User: What chemical problem does this site on Corynebacterium lipoprotein LpqN pose for an antibody Fv?

Target: MNVIAYDKSISEAPLANATAQLEQCSAMTVEVAGITQNVTTEQRPFEADASDGYAMVQTTESGDGAPLQVYTTVAEKNGVIVTIGVSTADEASIQAVNDTLDMILERV

Starting design: VH: QVQLVQSGAEVKKPGSSVKVSCKSSGGSRPVKRMSWVRQAPGQGLDWMGGIRFKDGKAAYAQKFQGRVTISADIFSNTAYMELNSLTSEDTAVYFCARVIGSEKKPIIDVWGQGTTVTVSS VL: QSALTQPPAVSGTPGQRVTISCSGSDSFMSKNEINWYQQFPGTAPKLLIYSNINRMSVVPDRFSGSKSGTSASLAISGLQSEDEAEYYCAAWDNSLKAFVFGGGTQLTVL

Co-folded model of the target and the binder:
Amino acid sequence: MNVIAYDKSISEAPLANATAQLEQCSAMTVEVAGITQNVTTEQRPFEADASDGYAMVQTTESGDGAPLQVYTTVAEKNGVIVTIGVSTADEASIQAVNDTLDMILERV
Amino acid sequence: QVQLVQSGAEVKKPGSSVKVSCKSSGGSRPVKRMSWVRQAPGQGLDWMGGIRFKDGKAAYAQKFQGRVTISADIFSNTAYMELNSLTSEDTAVYFCARVIGSEKKPIIDVWGQGTTVTVSS
Amino acid sequence: QSALTQPPAVSGTPGQRVTISCSGSDSFMSKNEINWYQQFPGTAPKLLIYSNINRMSVVPDRFSGSKSGTSASLAISGLQSEDEAEYYCAAWDNSLKAFVFGGGTQLTVL
Repeated sequence: MNVIAYDKSISEAPLANATAQLEQCSAMTVEVAGITQNVTTEQRPFEADASDGYAMVQTTESGDGAPLQVYTTVAEKNGVIVTIGVSTADEASIQAVNDTLDMILERV
Repeated sequence: QVQLVQSGAEVKKPGSSVKVSCKSSGGSRPVKRMSWVRQAPGQGLDWMGGIRFKDGKAAYAQKFQGRVTISADIFSNTAYMELNSLTSEDTAVYFCARVIGSEKKPIIDVWGQGTTVTVSS
Repeated sequence: QSALTQPPAVSGTPGQRVTISCSGSDSFMSKNEINWYQQFPGTAPKLLIYSNINRMSVVPDRFSGSKSGTSASLAISGLQSEDEAEYYCAAWDNSLKAFVFGGGTQLTVL
């Protein structure tokens, strides 16, 4: 589980036009170290107490085994942007991320 | 998942008041915000207002300002809507509904079963 | 008037694709995201689509949402008799700090 928090005056990019970006970028192809990867993005309901935010699951497939899934949530509260991600999409891990976000947002 | 259970149907006289309760249960996380929406017979959905459980802060649709009071009891996970000075035009089904999403992008996602309020002389 | 306008009725036959429109002013539609609800007679509404395109997990994938310009649409492919219901578009109006509902569209399956 990775947690990043910073003052939004540094960058608002993670939240700027997020709905339009998530709609437009739901499926794409990228190349990492010469390997083609297919990335899909699905939005998940956002339930945290914040001024702005979203949640998503990104699935990356290459020719090399089981797909990688990453759950990411981004929130803004009181001028602080919080990003939390975990390299899985099982429901228990998603719940743990969302609980951690709730605890952080109570302190900002 | 989360369930919202409302108090039973009510028959009221004009000029009286009604108070409808909505108790949340289930789900992995407590309900943080609740809305009230009514629907008159054969009509559409009409948002009345909402409340945040954390601080009891309520907001009201302009149409209902001054006649409706929305409150919450965080200990019982129950929200309340009280509508005063009833007329026959207040005959409707009253729904509570959970609000999720950010403050910028709130979403009503889970609804109670509805409470029928009939105002007749 | 409501900020969101829906046709009062739409009909289709089983297996067809139908769309239900939801329109508003340029300023309203550019600022606010559209949600879609299904309501059967005597029951509470059920959220189908949130934030223009996002389908709730329990909702069949033959339901889809879109938004373009001053209009949003709910599409139902492979129409079934159990889809006969009232459908509402809705939005949070961030200027008024209020939820707004369209007038509803009765879908009849012939």

Advisor: The site is crowded with acids, which are costly to strip of water without offering them partners. The target presents E47 and D49 on a loop, D52 on the adjoining strand, and E23, D99 and D102 on helices. Every structure here, and every gain, loss or tie, is a computational estimate rather than a measurement. Numbering runs sequentially along each chain, not by an antibody scheme.

User: Should I expect heavy-chain S28R and R29K to leave binding intact, or change it?

Advisor: Change it, for the better in the prediction. In CDR-H1, S28 hydrogen-bonds to target Q95, while R29 engages target N98 and D102. Afterward, R28 lies against Q95, both new residues form salt bridges with target D99, and K29 retains D102. Pairing another acid plausibly helps. This becomes the reference, the design to beat and build on.

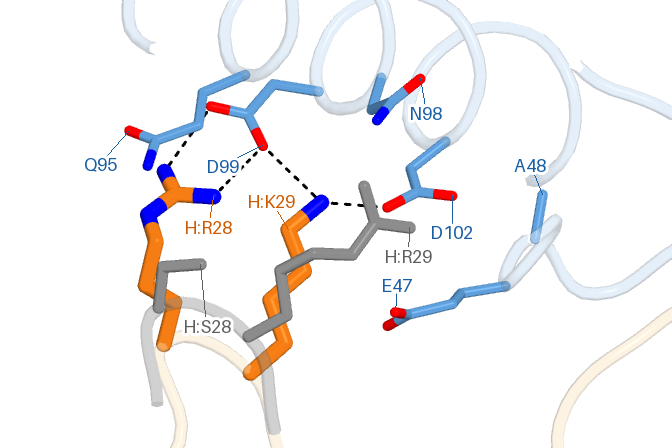
Heavy-chain S28R and R29K near target Q95, D99 and D102, with old side chains gray, new ones orange and target residues blue. Throughout, dashed lines are the polar contacts of just the one model drawn; a bond that most other predictions lack is treated as absent in the text.

User: Evaluate heavy-chain R28Y and G101D with light-chain S51K against the reference.

Advisor: They probably underperform it badly. R28 pairs with target D99, G101 bonds to target F46 backbone to backbone, and light-chain S51 grazes target E23. The variant has no reliable pose, so blaming its lost cation or added acid is guesswork.

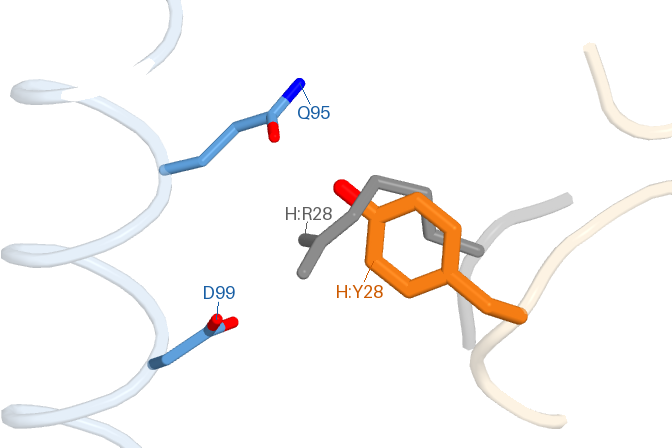
Heavy-chain R28Y, overlaid on the earlier pose, near target Q95 and D99.

User: Could heavy-chain K105Y and light-chain N52T tighten the hold?

Advisor: No, a looser hold is predicted. K105 and N52 give up hydrogen bonds to target T19 and E23, respectively, leaving Y105 brushing target D52 and T52 resting on E23. Light-chain E33 also loses its T19 bond and sits near E23, possibly repelling it.

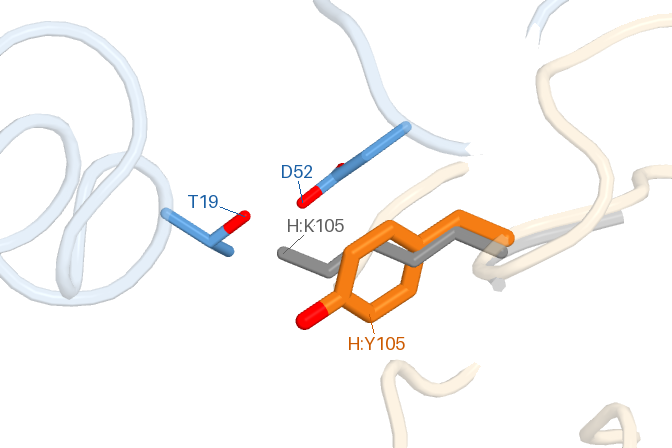
Heavy-chain K105Y near target T19 and D52.

User: Should I expect heavy-chain K105Y with light-chain E33G to change binding?

Advisor: It stays about the same in the model. Both hydrogen bonds to target T19 disappear: tyrosine only skims the target, and glycine makes no lasting contact. Shedding an acid may offset that, but the reference stands.

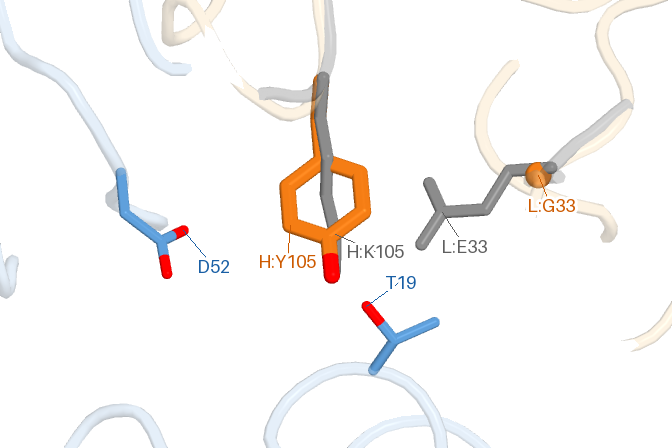
Heavy-chain K105Y and light-chain E33G near target T19 and D52.

User: How do light-chain E33G, N52T and N54T compare with the reference?

Advisor: They probably outperform it, and are kept. Position 33 trades target T19 for a bond from its own backbone to target E23. In CDR-L2, T52 packs against E23 instead of hydrogen-bonding, and T54 adds a hydrogen bond to its existing contact with target Q43. Removing an acid near E23 may help, though no mutation is isolated.

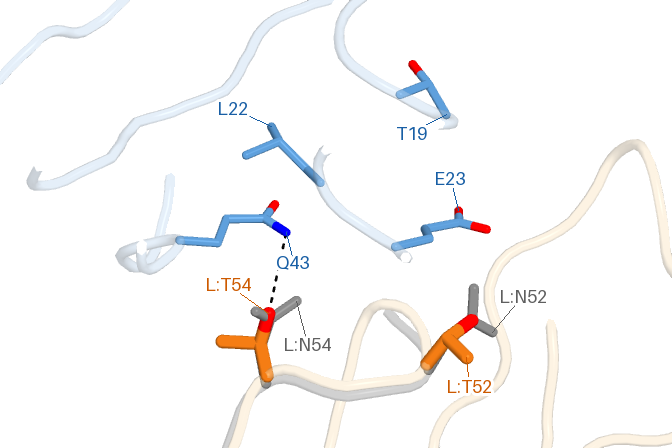
Light-chain N52T and N54T near target E23 and Q43.

User: Could heavy-chain R28L and K29H give a tighter hold?

Advisor: No, a much looser one is expected. Both lose their salt bridges to the target's D99/D102 helix. Leucine still touches target Q95, and histidine hydrogen-bonds to Q95 and D99, but these largely neutral side chains apparently cannot replace two cations.

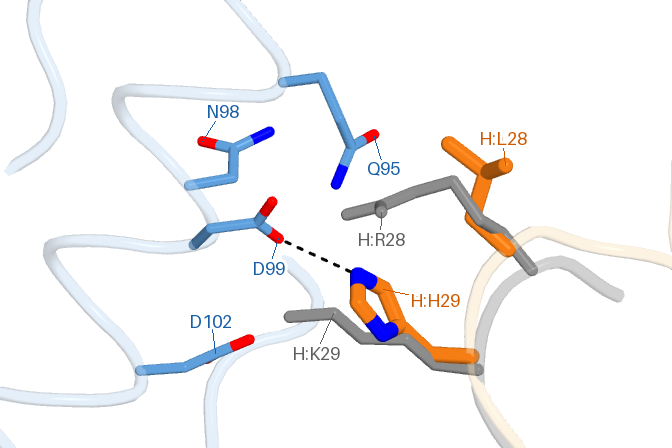
Heavy-chain R28L and K29H near target Q95, D99 and D102.

User: Would heavy-chain R98E, S102P and E103Q leave binding intact?

Advisor: Roughly intact, as modelled. In CDR-H3, position 98 turns from pairing with target E47 to repelling it, while position 103 turns from repelling target D49 to hydrogen-bonding with it. Proline extends serine's packing to target G53. These effects may cancel; none is kept.

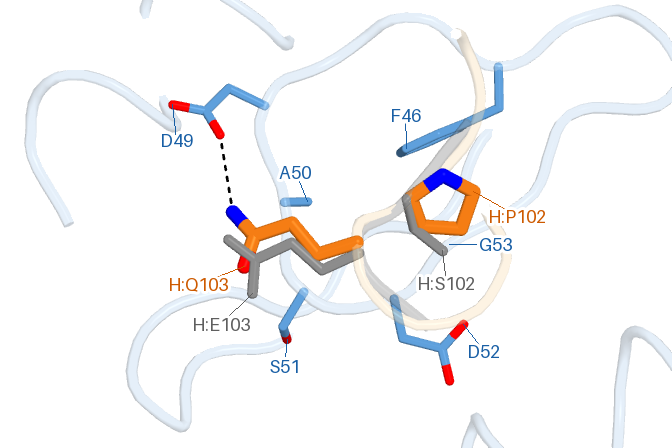
Heavy-chain S102P and E103Q near target F46, D49, D52 and G53.

User: Evaluate heavy-chain K29E with K104Y.

Advisor: The pair probably underperforms the reference. Y104 preserves the backbone bond to target S51 and the packing on target D52. E29 reaches target Q95 but faces target D99 and D102 with like charge where lysine forms salt bridges, making it the likelier culprit.

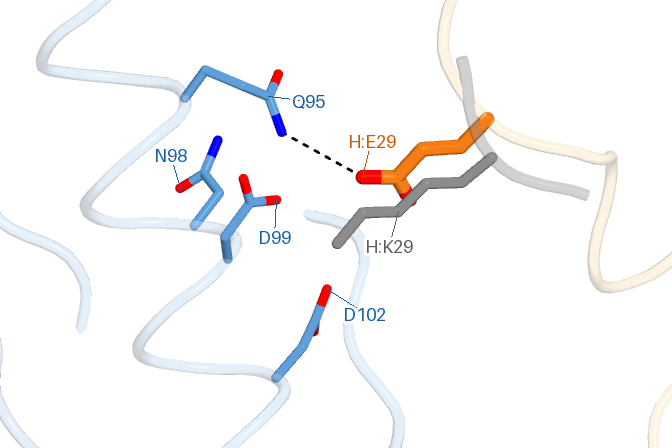
Heavy-chain K29E near target Q95, D99 and D102.

User: Could heavy-chain K32N and light-chain T52H strengthen the grip?

Advisor: No, the computed grip weakens. Position 32 exchanges target D102 and the E47 backbone for a hydrogen bond to target D49. Histidine loses threonine's contact with target E23. Either change could be responsible.

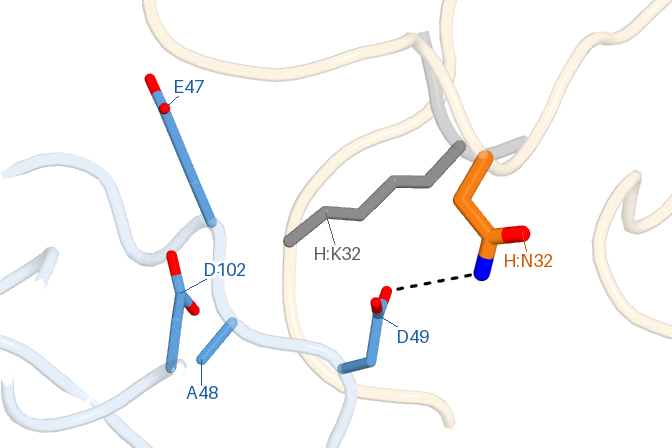
Heavy-chain K32N near target E47, D49 and D102.

User: Should I expect heavy-chain K32L and K105Y to change binding?

Advisor: Yes, for the better by prediction, and both carry forward. L32 leaves target D102 and E47 to lie against target D49, while heavy-chain R28 picks up D102 and K29 the E47 backbone. Y105 rests on target T19, without lysine's hydrogen bond there or its salt bridge to target D52. Packing may pay when neighboring cations cover the acids.

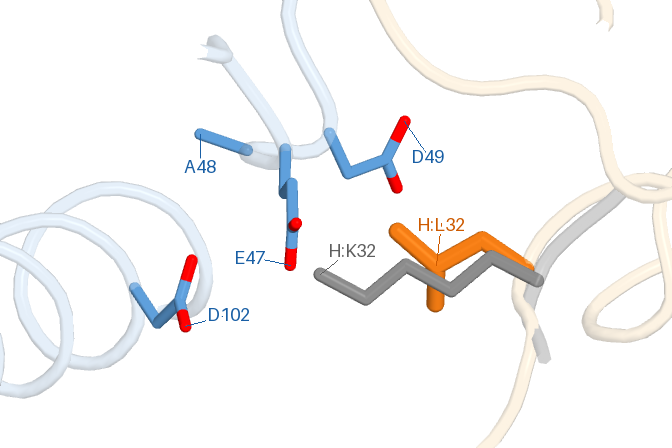
Heavy-chain K32L near target E47, D49 and D102.

User: Weigh heavy-chain R28L and light-chain T54Y against the reference.

Advisor: They probably fall far below it. Leucine abandons the salt bridges to target D99 and D102 and scarcely reaches target Q95. Tyrosine spreads from target Q43 to L22 and E42, but the wider contact evidently does not rescue the pair.

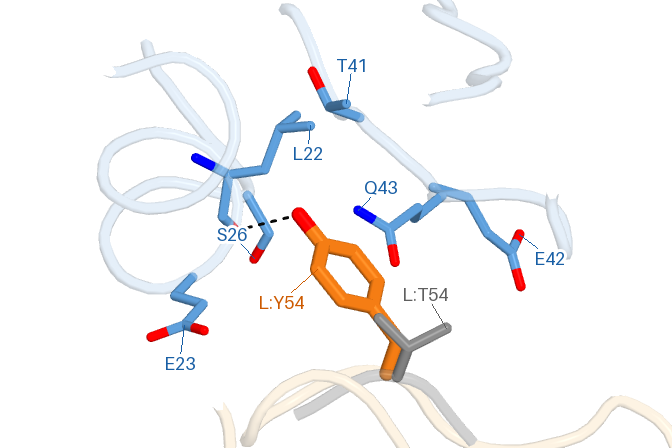
Light-chain T54Y near target L22, E42 and Q43.

User: Could heavy-chain R28I and R52Y tighten the hold?

Advisor: No, the predicted hold stays similar, and the reference stays too. Isoleucine also forfeits target D99 and D102. In CDR-H2, tyrosine replaces a salt bridge to target D49 with a hydrogen bond and packing. Either that compensates, or R28 matters less than the leucine rounds suggest.

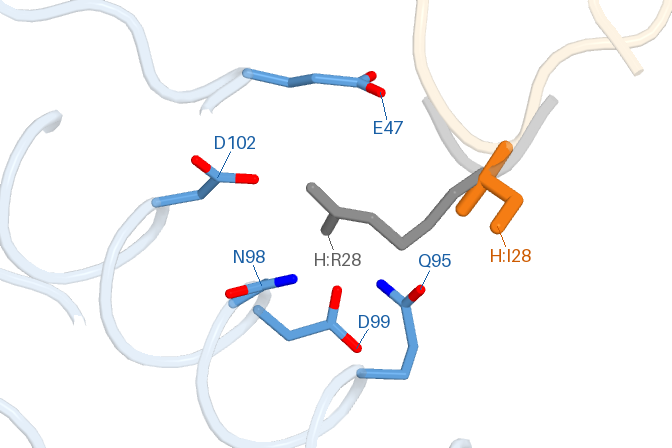
Heavy-chain R28I near target Q95, D99 and D102.

User: Would heavy-chain L32V, S102G and Y105R alter binding?

Advisor: Little change is computed, and they are not adopted. Valine still meets target D49, while glycine loses most of serine's packing on target F46 and D52. R105 swaps packing on target T19 for a hydrogen bond and pairs with D52, perhaps balancing that loss.

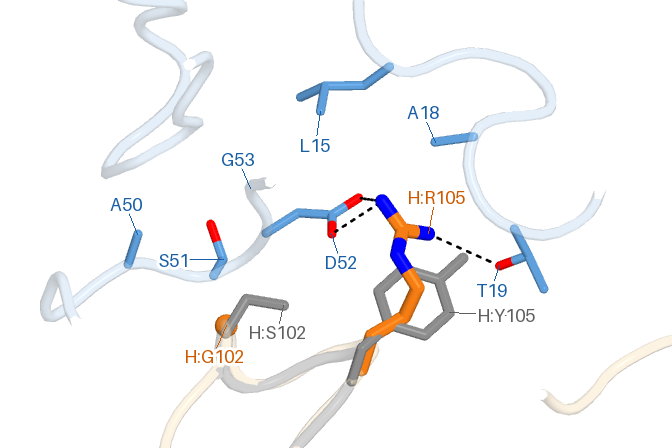
Heavy-chain S102G and Y105R near target T19, S51 and D52.

User: Evaluate heavy-chain R52Y, S102Y and E103H.

Advisor: They probably trail the reference by a wide margin. Y52 again trades its salt bridge for a hydrogen bond to target D49. Y102 moves from target F46 and D52 to Q43, and H103 from target A50 toward L15 and G53. CDR-H3 loses its backbone bonds to F46, A50 and S51, suggesting that bulk displaces the loop.

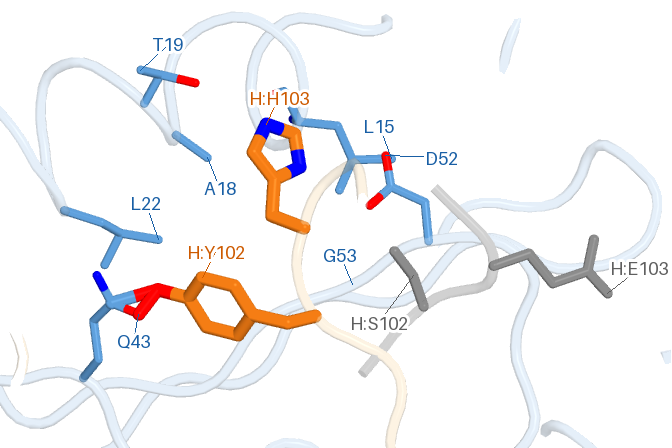
Heavy-chain S102Y and E103H near target L15, Q43, D52 and G53, with the old binder overlaid on the new pose.

User: Could heavy-chain L32H and E103R give a firmer hold?

Advisor: No, a far weaker one is predicted. In the reference, L32 touches target D49, and E103 sits near that acid while its backbone bonds to target A50. Arginine looks complementary, but the variant cannot be placed with confidence, so contacts offer no explanation.

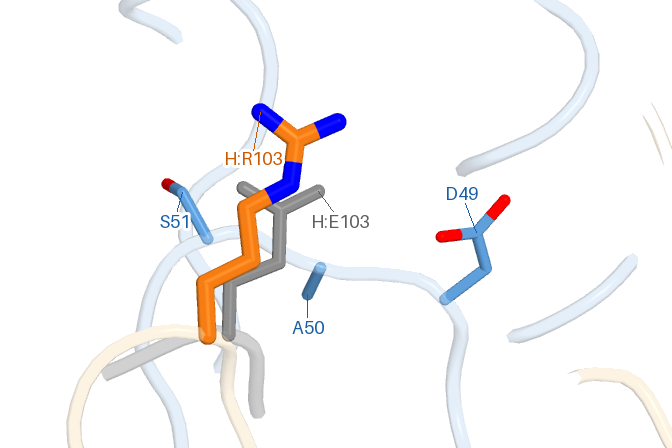
Heavy-chain E103R, overlaid on the earlier pose, near target D49, A50 and S51.

User: Should I expect heavy-chain R98K and S102R with light-chain T52S to preserve binding?

Advisor: No, modelled binding drops sharply. K98 keeps the salt bridge to target E47, but light-chain S52 nearly lets go of target E23. R102 leaves target F46, pairs with target D52 and reaches target L15 and T19, while heavy-chain E103 loses its backbone bond to target A50. Again, a large residue may unseat the loop.

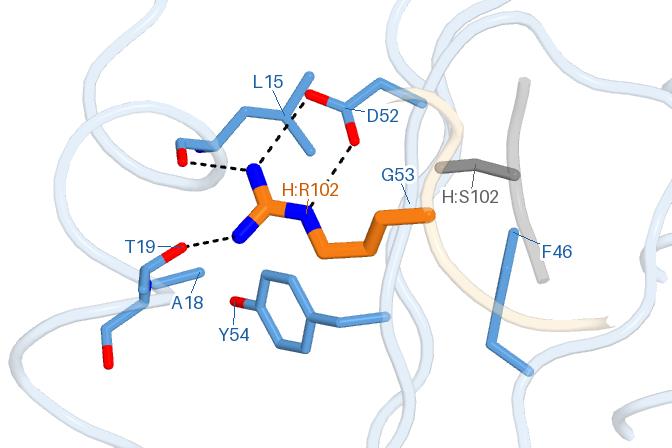
Heavy-chain S102R near target L15, T19, F46 and D52.

User: How do heavy-chain L32A and light-chain S51R compare with the reference?

Advisor: They probably underperform it. Alanine seems too short to reach target D49 as leucine does. Arginine trades serine's hydrogen bond to target Q43 for one to target T19, finding no acid partner, and light-chain G33 loses target E23.

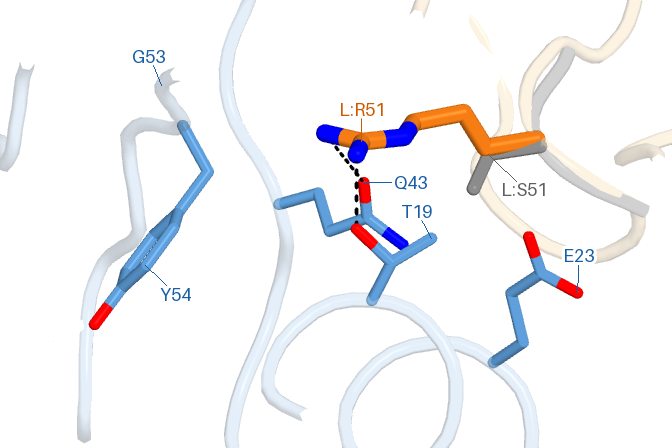
Light-chain S51R near target T19, E23 and Q43.

User: Could heavy-chain K29R with light-chain I53N and T54N tighten the hold?

Advisor: No, it is expected to loosen. R29 keeps target D102 and swaps a bond to the target E47 backbone for a salt bridge. N54 still touches target Q43, but N53 exchanges packing on target E23 and Q24 for a hydrogen bond to E23's backbone. Light-chain G33 and S51 lose their hydrogen bonds too, so the cost may lie on that chain.

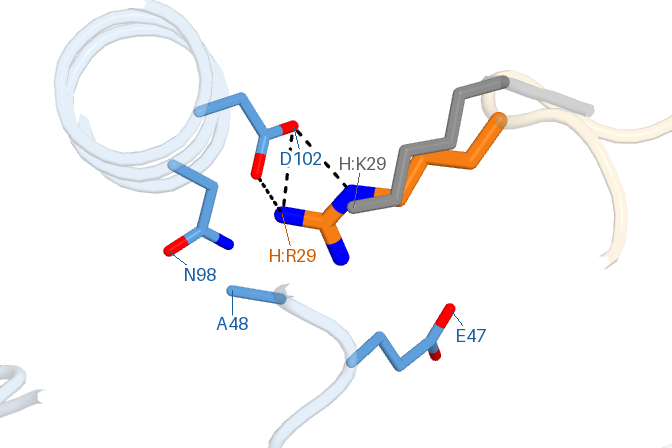
Heavy-chain K29R near target E47 and D102.

User: Which design comes out best?

Advisor: The one from round ten, predicted with a confident interface to bind far better than the start. It carries heavy-chain S28R, R29K, K32L and K105Y, and light-chain E33G, N52T and N54T.

Final design: VH: QVQLVQSGAEVKKPGSSVKVSCKSSGGRKPVLRMSWVRQAPGQGLDWMGGIRFKDGKAAYAQKFQGRVTISADIFSNTAYMELNSLTSEDTAVYFCARVIGSEKYPIIDVWGQGTTVTVSS VL: QSALTQPPAVSGTPGQRVTISCSGSDSFMSKNGINWYQQFPGTAPKLLIYSTITRMSVVPDRFSGSKSGTSASLAISGLQSEDEAEYYCAAWDNSLKAFVFGGGTQLTVL

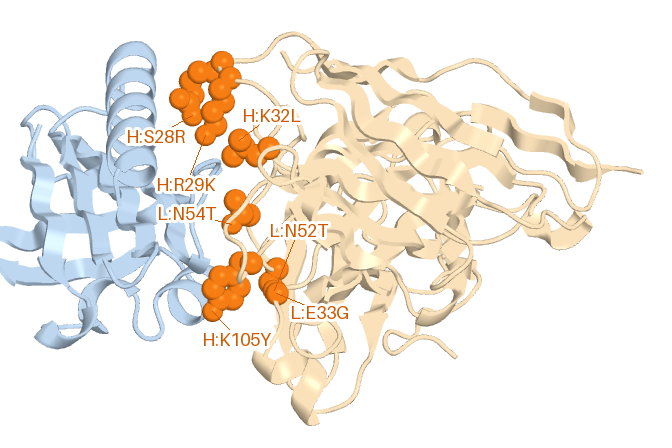
The whole final complex, with the target pale blue, the binder pale orange and side chains that differ from the start as orange spheres.

User: What does this target want from a binder?

Advisor: The predictions favor cations at heavy-chain 28 and 29, facing target D99 and D102, though losing R28 is tolerated in one combination. Heavy-chain R52, K54, R98 and K104 pair with target E47, D49 and D52. Leucine or valine suits heavy-chain 32, and tyrosine or arginine works at 105.

They also favor keeping the CDR-H3 backbone at 101, 103 and 104 bonded to target F46, A50 and S51, with a small residue at 102. The light chain does best with G33, S51, T52, I53 and T54 around target E23, Q24 and Q43.

Since mutations come in groups, the cautions are inferences: avoid an acid at heavy-chain 29, neutralizing 28 and 29 together, bulk at heavy-chain 102, and histidine or arginine at 103. Even on this acidic surface, extra positive charge is no guarantee of better predicted binding.